Scientist: The surface this antibody Fv covers combines strands bearing hydrophobic and aromatic side chains, loops carrying aspartates, and a short stretch of helix. It belongs to a peptidase A2 domain-containing protein from unclassified Candidatus Altiarchaeales.

The target sequence, possibly a single domain, is: MSEAKMEFDYIDNVPIIRATVTNKDKEMSIYFFVDSGADITMIPISAAKRLGFTKWDNKLLFAEGVGGGKIPYFIRKVNISVGNKKFESEIACALSDDVPFLFGRKSFNGTICFNEKRKKIIFNE

The starting Fv is: VH: EVQLQQSGAELVKPGASVKLSCTASGFPIDYFQMHWVKQRPEKGLEWIGRIAPQTGATKYDPKFQDKATITADTSSNTAYLQLSSLTSEDTAVYYCAGFLPPPKQYWGQGTTLTVSS VL: DIQMTQSPASLSASVGETVTITCRASGNIGNRLAWYQQKQGKSPQLLVYNANKLADGVPSRFSGSGSGTQYSLKINSLQPEDFGSYYCQHYLNGFITFGGGTKLEIK

Structure prediction before any mutation:
């Protein structure tokens, strides 16, 4: 049974949350779209660089973008704070600034509920 | 309700600079990619560039690289388009647009810029 | 840079007719194409994205199709409110390019 339930209102019918992403002594407050179709949380390269991820190797992964294009990315481990919860997560750092800030389902080890009637995002551990 | 409100019409002389504004209400501009589009009747719509306000990252059409500067101030919820070294070719309506994923778009009402002696 | 050639530049049609507007790209754009409607004195409005997906609130009489370098917007059974200008729009690597536009006028 879960004791920790967090609710966030949709904004203009869009499921958006504000999260703090931390790597060592660097952090950003980021508005993420919560996307049930996204496995991994993704940030653009300019955000990754602000978090200190300025170097990566040639072993890039690829995500399929809308319209069939490929988006190269690398993975880094960060700490994420959403509401009163903190957790470690792997995130995709896209090699482009033409990607959205997406919060993927694998970043939260629990239940994410999209309540379309109440226009709320609900996080349960 | 999201709205983008653009600044009023401008009448300026050749050689001057102008700064047009686009203020969002109902959403922080942090959520958007903020785009600027120029329209003259004979040329249709021309994309100028965009900014990602959360990071300040910009991208410009090469035609506008030396003409336009796009900025954003998240504390005032406003994006800006600065145009320099104005000529008669800069006479147009300028639109701002906020893009969200999925493909939600919000457009401002346009600002008419007239460059005249 | 990808060039977008939109045709026709203008088109006259009657209410109830079906019209098609085409857009050709100078290279493969992978369905990264949108269609916009702009009525006189108003800002552009998104109609179709990803070549064939209707934006929210757009009537089903609009449809997009195509792949590779050739794309079309079809408007079935024209209504009085459909007259205005139409633009295709492509993006690649964060750059946006609009087609030259098509003015759709009542016959």
């Amino acid at each position: 049974m879960s004791e920790a339930k967090m609710e966030f209102d949709y904004i203009d019918n869009v499921p958006i949350i504000r999260a703090t992403v931390t790597n060592k002594d660097k952090e950003m407050s980021i508005y993420f779209f919560v996307d049930s179709g996204a496995d991994i949380t993704m940030i653009p390269i300019s955000a990754a660089k602000r978090l200190g991820f300025t170097k990566w190797d040639n072993k890039l992964l690829f995500a399929e973008g809308v319209g069939g294009g490929k988006i190269p990315y690398f993975i880094r481990k960060v700490n994420i704070s959403v509401g009163n919860k903190k957790f470690e997560s792997e995130i995709a750092c896209a090699l482009s600034d033409d990607v959205p800030f997406l919060f993927g389902r694998k970043s939260f080890n629990g239940t994410i509920c999209f309540n379309e009637k109440r226009k709320k995002i609900i996080f349960n551990e | 309700e999201v709205q983008l409100q653009q600044s009023g019409a401008e009448l300026v002389k050749p050689g001057a600079s102008v700064k047009l504004s686009c203020t969002a209400s109902g959403f922080p501009i942090d959520y958007f990619q903020m785009h600027w589009v120029k329209q003259r009747p004979e040329k249709g719509l021309e994309w100028i560039g965009r900014i990602a306000p959360q990071t300040g990252a910009t991208k410009y059409d090469p035609k506008f690289q030396d003409k336009a500067t796009i900025t954003a101030d998240t504390s005032s919820n406003t994006a800006y388009l600065q145009l320099s070294s104005l000529t008669s070719e800069d006479t147009a309506v300028y639109y701002c647009a906020g893009f969200l994923p999925p493909p939600k778009q919000y457009w401002g009402q346009g600002t008419t810029l007239t460059v005249s002696s | 840079d990808i060039q977008m050639t939109q045709s026709p530049a203008s088109l006259s049609a009657s209410v109830g007719e079906t019209v098609t507007i085409t857009c050709r790209a100078s290279g493969n754009i992978g369905n990264r194409l949108a269609w916009y409607q702009q009525k006189q004195g108003k800002s552009p409005q998104l109609l179709v994205y990803n070549a064939n997906k209707l934006a929210d609130g757009v009537p089903s009489r609009f449809s997009g199709s195509g792949s590779g370098t050739q794309y079309s917007l079809k408007i079935n059974s024209l209504q009085p409110e459909d007259f205005g200008s139409y633009y295709c729009q492509h993006y690649l690597n964060g750059f946006i390019t609009f087609g030259g536009g098509t003015k759709l006028e009542i016959k």

Colleague: All the structures and outcomes here come from computation, with no assay behind them. H: and L: mark the binder's heavy and light chains, each numbered sequentially, and unprefixed residues are the target's. Each variant is compared with the baseline, the best design so far.

Scientist: H:Gly56 in CDR-H2 just grazes Arg50. Is H:G56S a gain or a loss for binding?

Colleague: Seemingly neither; the prediction is a wash. Serine also only grazes Arg50, so its hydroxyl apparently adds nothing useful.

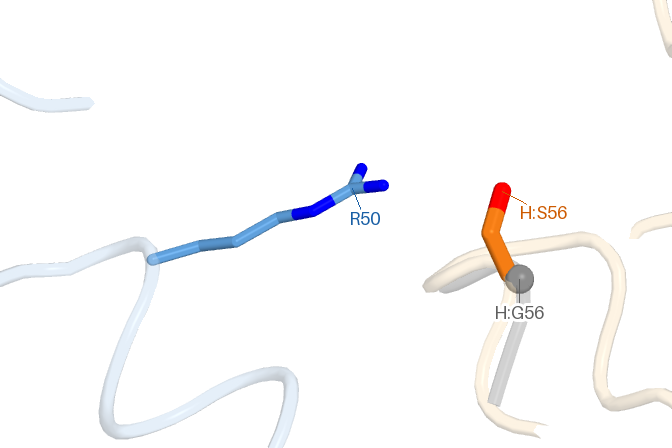
H:G56S beside target Arg50, with the old side chain gray, the new one orange and the target blue. In every panel, a dashed line is a polar contact in that particular model; the text goes by what most predictions agree on, which may be fewer bonds.

Scientist: H:Tyr106 in CDR-H3 hydrogen-bonds to Asp12. Does H:Y106M reduce affinity?

Colleague: No, predicted affinity stays about level. Methionine hardly reaches Asp12, and H:Pro101 leaves Phe33, while H:Gln54 gains packing on Tyr31. Either that hydrogen bond is worth little or the shifts offset it.

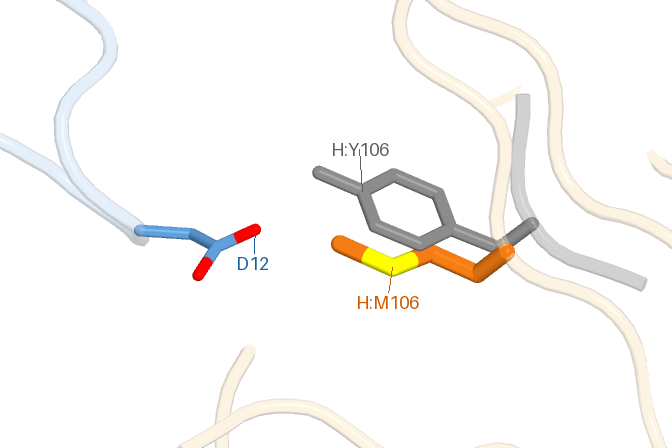
H:Y106M with target Asp12.

Scientist: H:Asp30 in CDR-H1 rests against Tyr31. How would H:D30P change the interaction?

Colleague: It is predicted to weaken it. No reliable pose emerges, so I can only guess that proline constrains the loop unfavorably.

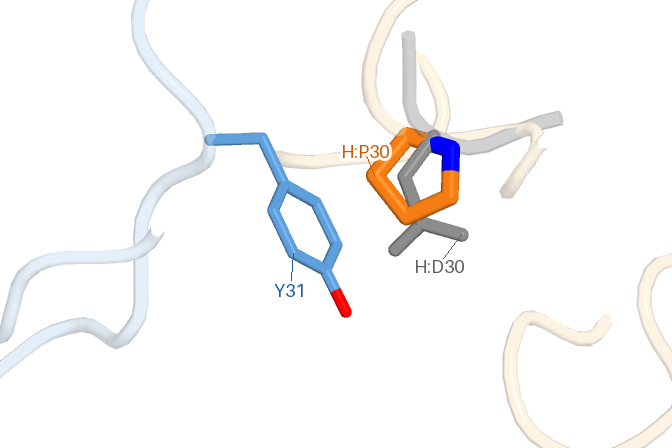
H:D30P with target Tyr31.

Scientist: L:Gly30 in CDR-L1 has no consistent target contact. Is L:G30Y a gain or a loss?

Colleague: Neither, by the prediction. The ring lies against Gly67 and L:Arg32 picks up Val66, but L:Gly94 loses its backbone hydrogen bond to Asp98. The changes may cancel.

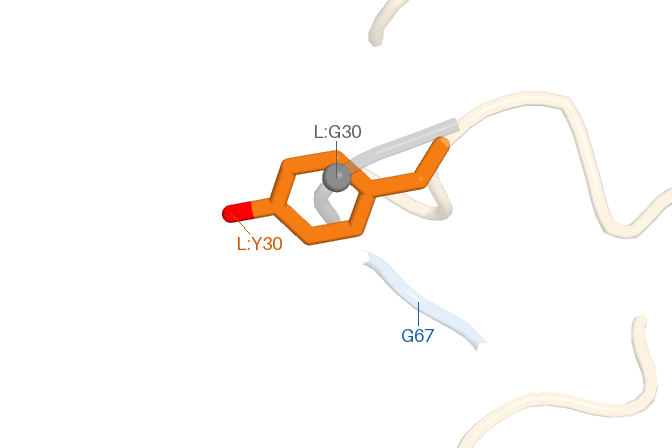
L:G30Y with target Gly67.

Scientist: H:Ala52 in CDR-H2 also lacks a steady contact. Does H:A52N reduce affinity?

Colleague: Yes, the modelled affinity falls. Asparagine merely brushes Pro44 and Phe101, perhaps placing a polar amide in nonpolar surroundings without a partner.

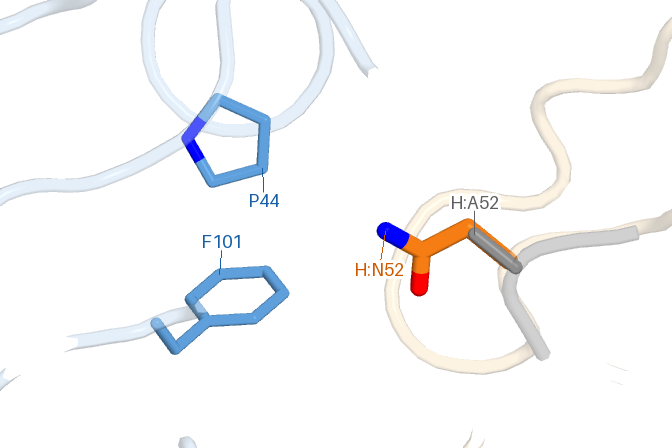
H:A52N with target Pro44 and Phe101.

Scientist: Back to H:Asp30, against Tyr31. How would H:D30Y change the interaction?

Colleague: It is expected to weaken it, and again the pose is uncertain. Since proline and tyrosine both do worse, the loop may prefer a small polar residue here.

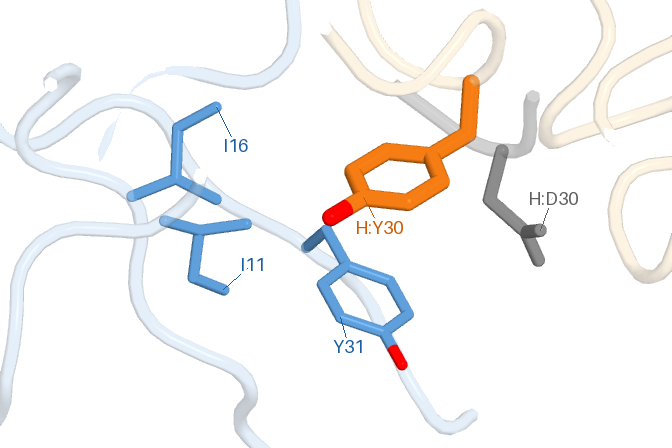
H:D30Y with target Ile11, Ile16 and Tyr31.

Scientist: H:Pro28 in CDR-H1 only skims Tyr31. Is H:P28L a gain or a loss?

Colleague: A predicted gain, so it joins the baseline. Leucine packs against Tyr31, as does H:Gln54, and H:Tyr106 settles against Asp12. Packing lapses between H:Val2 and Asp12, H:Phe27 and Ile11, and H:Pro101 and Phe33. The longer hydrophobic side chain probably covers the aromatic ring well enough to outweigh that.

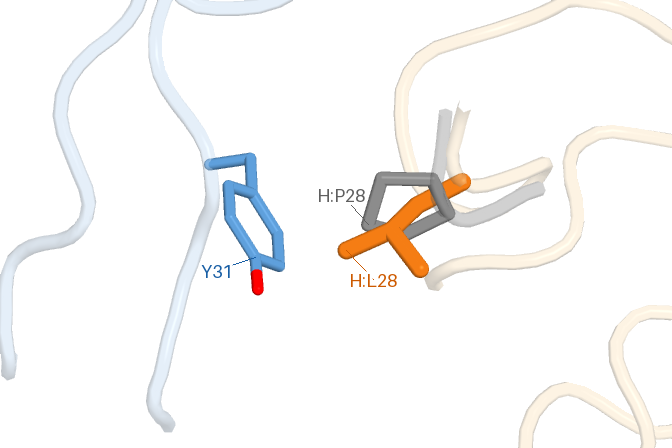
H:P28L with target Tyr31.

Scientist: H:Phe32, in the same loop, lightly touches Asp12. Does H:F32D reduce affinity?

Colleague: Yes, as computed. The aspartate finds no steady contact, and H:Tyr106 lets go of Asp12, although H:Tyr31 now hydrogen-bonds to it. A negative charge near Asp12 is likely unwelcome, and the lost ring may have supported the loop.

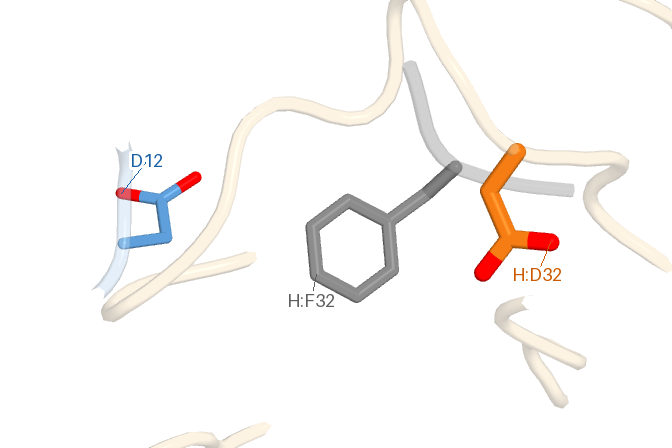
H:F32D with target Asp12.

Scientist: H:Tyr106 both hydrogen-bonds to and packs against Asp12 in this baseline. How would H:Y106R change the interaction?

Colleague: It is predicted to strengthen it, and we carry it forward. Arginine forms a salt bridge with Asp12, and H:Tyr31 gains packing there. Tyrosine and methionine fared alike, so the positive charge is the likely advantage.

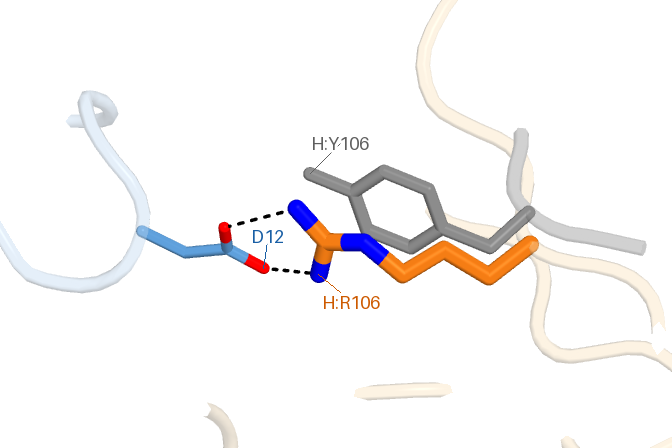
H:Y106R with target Asp12.

Scientist: H:Tyr31 in CDR-H1 nestles against Ile11, Asp12, Ile16 and the target's own Tyr31. Is H:Y31F a gain or a loss?

Colleague: A large predicted loss. Phenylalanine keeps the other contacts but loses target Tyr31, and H:Gln54 comes off Ile30. The hydroxyl may help position the ring, though it has no evident hydrogen bond to the target in the baseline, and the contacts don't fully explain so large a drop.

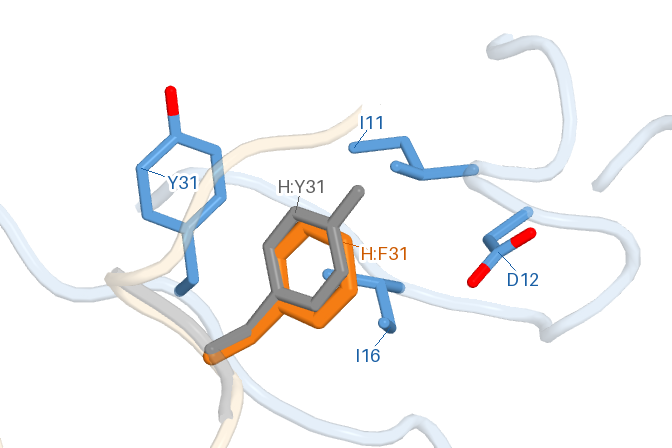
H:Y31F with target Ile11, Asp12, Ile16 and Tyr31.

Scientist: L:Asn93 in CDR-L3 brushes Gly67 and Asp98. Does L:N93S reduce affinity?

Colleague: No, the prediction leaves it much as it is. Serine keeps only a faint contact with Asp98, suggesting this side chain is peripheral.

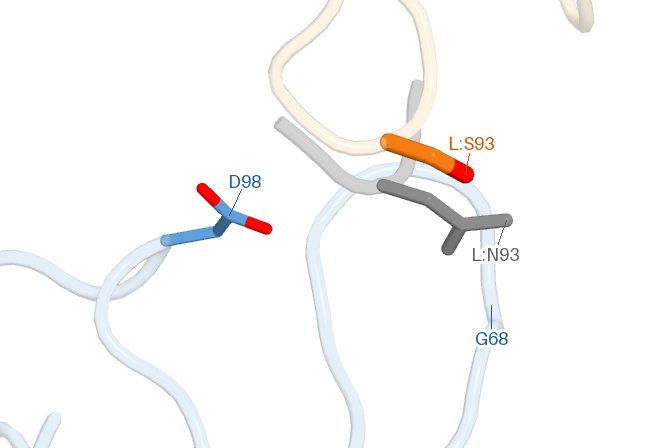
L:N93S with target Gly68 and Asp98.

Scientist: H:Lys59 in CDR-H2 forms a salt bridge with Asp98. How would H:K59N change the interaction?

Colleague: It would weaken it, according to the prediction. The shorter, neutral asparagine scarcely reaches Asp98. L:Gly94 gains a backbone hydrogen bond to that residue, which apparently cannot replace the charge pair.

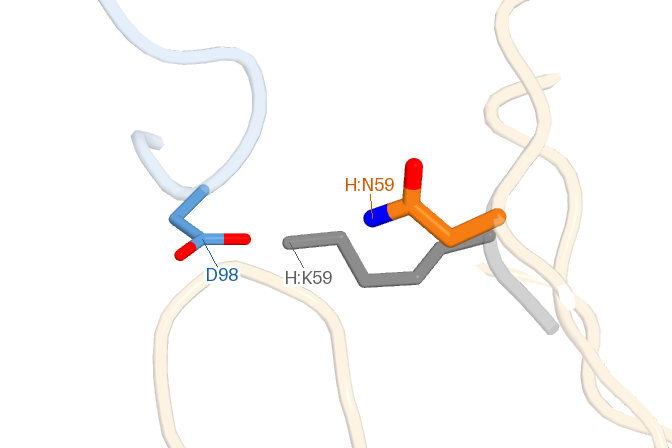
H:K59N with target Asp98.

Scientist: H:Leu100 in CDR-H3 sits against Phe33. Is H:L100M a gain or a loss?

Colleague: A computed gain, and it enters the baseline. Methionine keeps Phe33 and also reaches Val14, probably because its flexible, unbranched chain can span both. The gain comes despite lost backbone hydrogen bonds between H:Gln54 and Arg50, and between L:Arg32 and Val66.

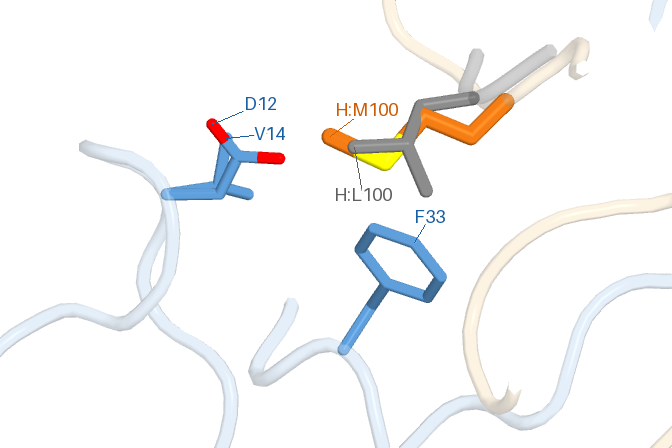
H:L100M with target Asp12, Val14 and Phe33.

Scientist: H:Arg106 pairs with Asp12. Does H:R106Y reduce affinity in this baseline?

Colleague: Yes, predicted affinity drops. Tyrosine offers a hydrogen bond in place of the salt bridge, and H:Gln54 regains its backbone bond to Arg50. This supports the idea that Asp12 prefers a charged partner.

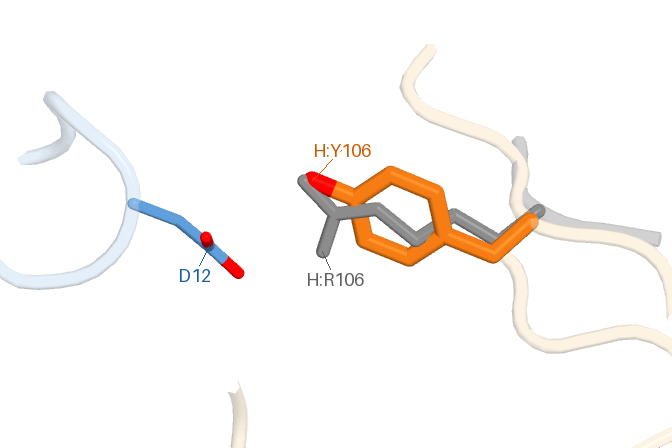
H:R106Y with target Asp12.

Scientist: H:Asp30 still lies against Tyr31. How would H:D30P change the interaction now?

Colleague: It is predicted to weaken it sharply. Proline still packs against Tyr31, but H:Met100 and H:Pro101 both lose Phe33. Altering this position may disturb how the neighboring loops sit, which could also account for the earlier uncertain poses.

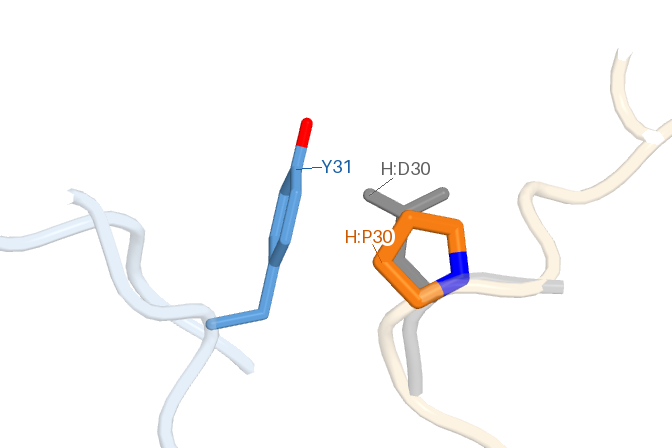
H:D30P with target Tyr31.

Scientist: H:Ala52 remains without a consistent contact. Is H:A52Q a gain or a loss?

Colleague: Seemingly a wash in the prediction. Glutamine packs against Phe101. Its extra length may accommodate the amide better than asparagine does, but neither improves on alanine.

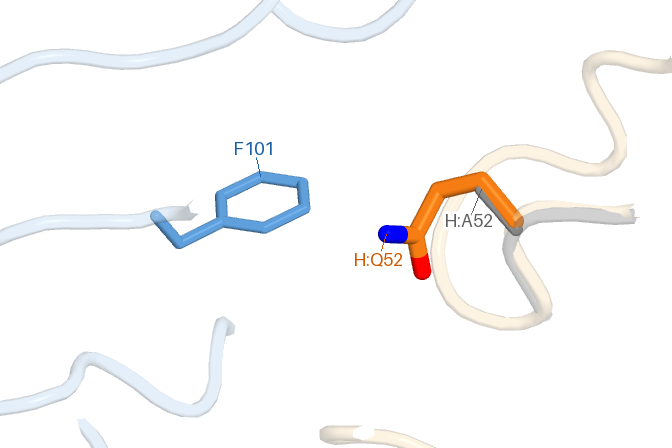
H:A52Q with target Phe101.

Scientist: H:Met100 spans Val14 and Phe33. Does H:M100I reduce affinity?

Colleague: Yes, modelled affinity falls steeply. Isoleucine loses both and just skims Asp12, while H:Tyr31 comes off Asp12 and L:Arg32 off Gly67. Leucine and methionine both reach Phe33, so isoleucine's branch close to the backbone probably fits poorly.

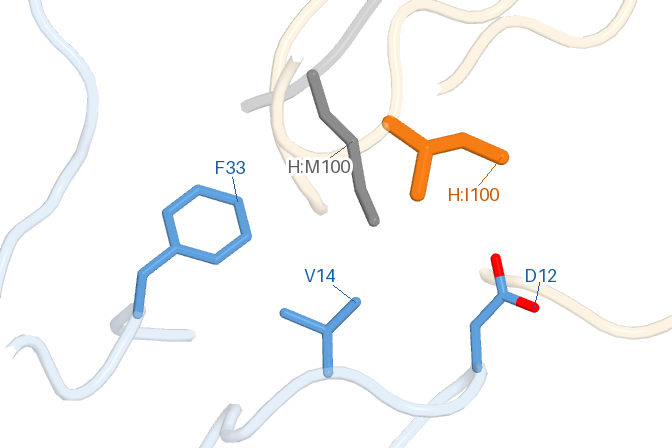
H:M100I with target Asp12, Val14 and Phe33.

Scientist: Which design comes out best overall?

Colleague: The one carrying H:P28L + H:L100M + H:Y106R. It is predicted to bind far better than the start, with a confidently modelled interface.

Its sequence is: VH: EVQLQQSGAELVKPGASVKLSCTASGFLIDYFQMHWVKQRPEKGLEWIGRIAPQTGATKYDPKFQDKATITADTSSNTAYLQLSSLTSEDTAVYYCAGFMPPPKQRWGQGTTLTVSS VL: DIQMTQSPASLSASVGETVTITCRASGNIGNRLAWYQQKQGKSPQLLVYNANKLADGVPSRFSGSGSGTQYSLKINSLQPEDFGSYYCQHYLNGFITFGGGTKLEIK

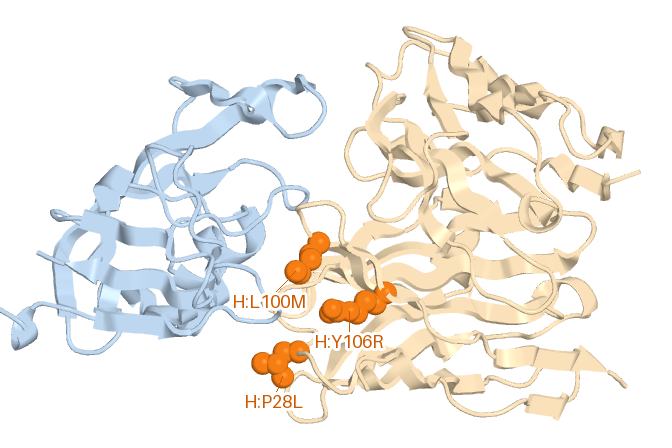
The whole final complex, with the target pale blue, the binder pale orange and side chains that differ from the start as orange spheres.

Scientist: So what does this target want from a binder?

Colleague: The predictions favor positive charges facing its acidic loops: arginine at H:106 for Asp12, which H:Lys104 also pairs with, and lysine at H:59 for Asp98, alongside H:Arg50. Its hydrophobic surface suits leucine at H:28 against Tyr31, tyrosine at H:31 over Ile11, Ile16 and Tyr31, and methionine at H:100 across Val14 and Phe33. H:Gln54 and H:Thr55 add hydrogen bonds to the Tyr31 backbone and the helix, though no variant tests them.

The predictions argue against removing the H:Tyr31 hydroxyl or the charges at H:59 and H:106. They also disfavor proline or tyrosine in place of H:Asp30, aspartate at H:32, asparagine at H:52 and isoleucine at H:100. H:56, L:30 and L:93 tolerate the edits tried, with no predicted benefit.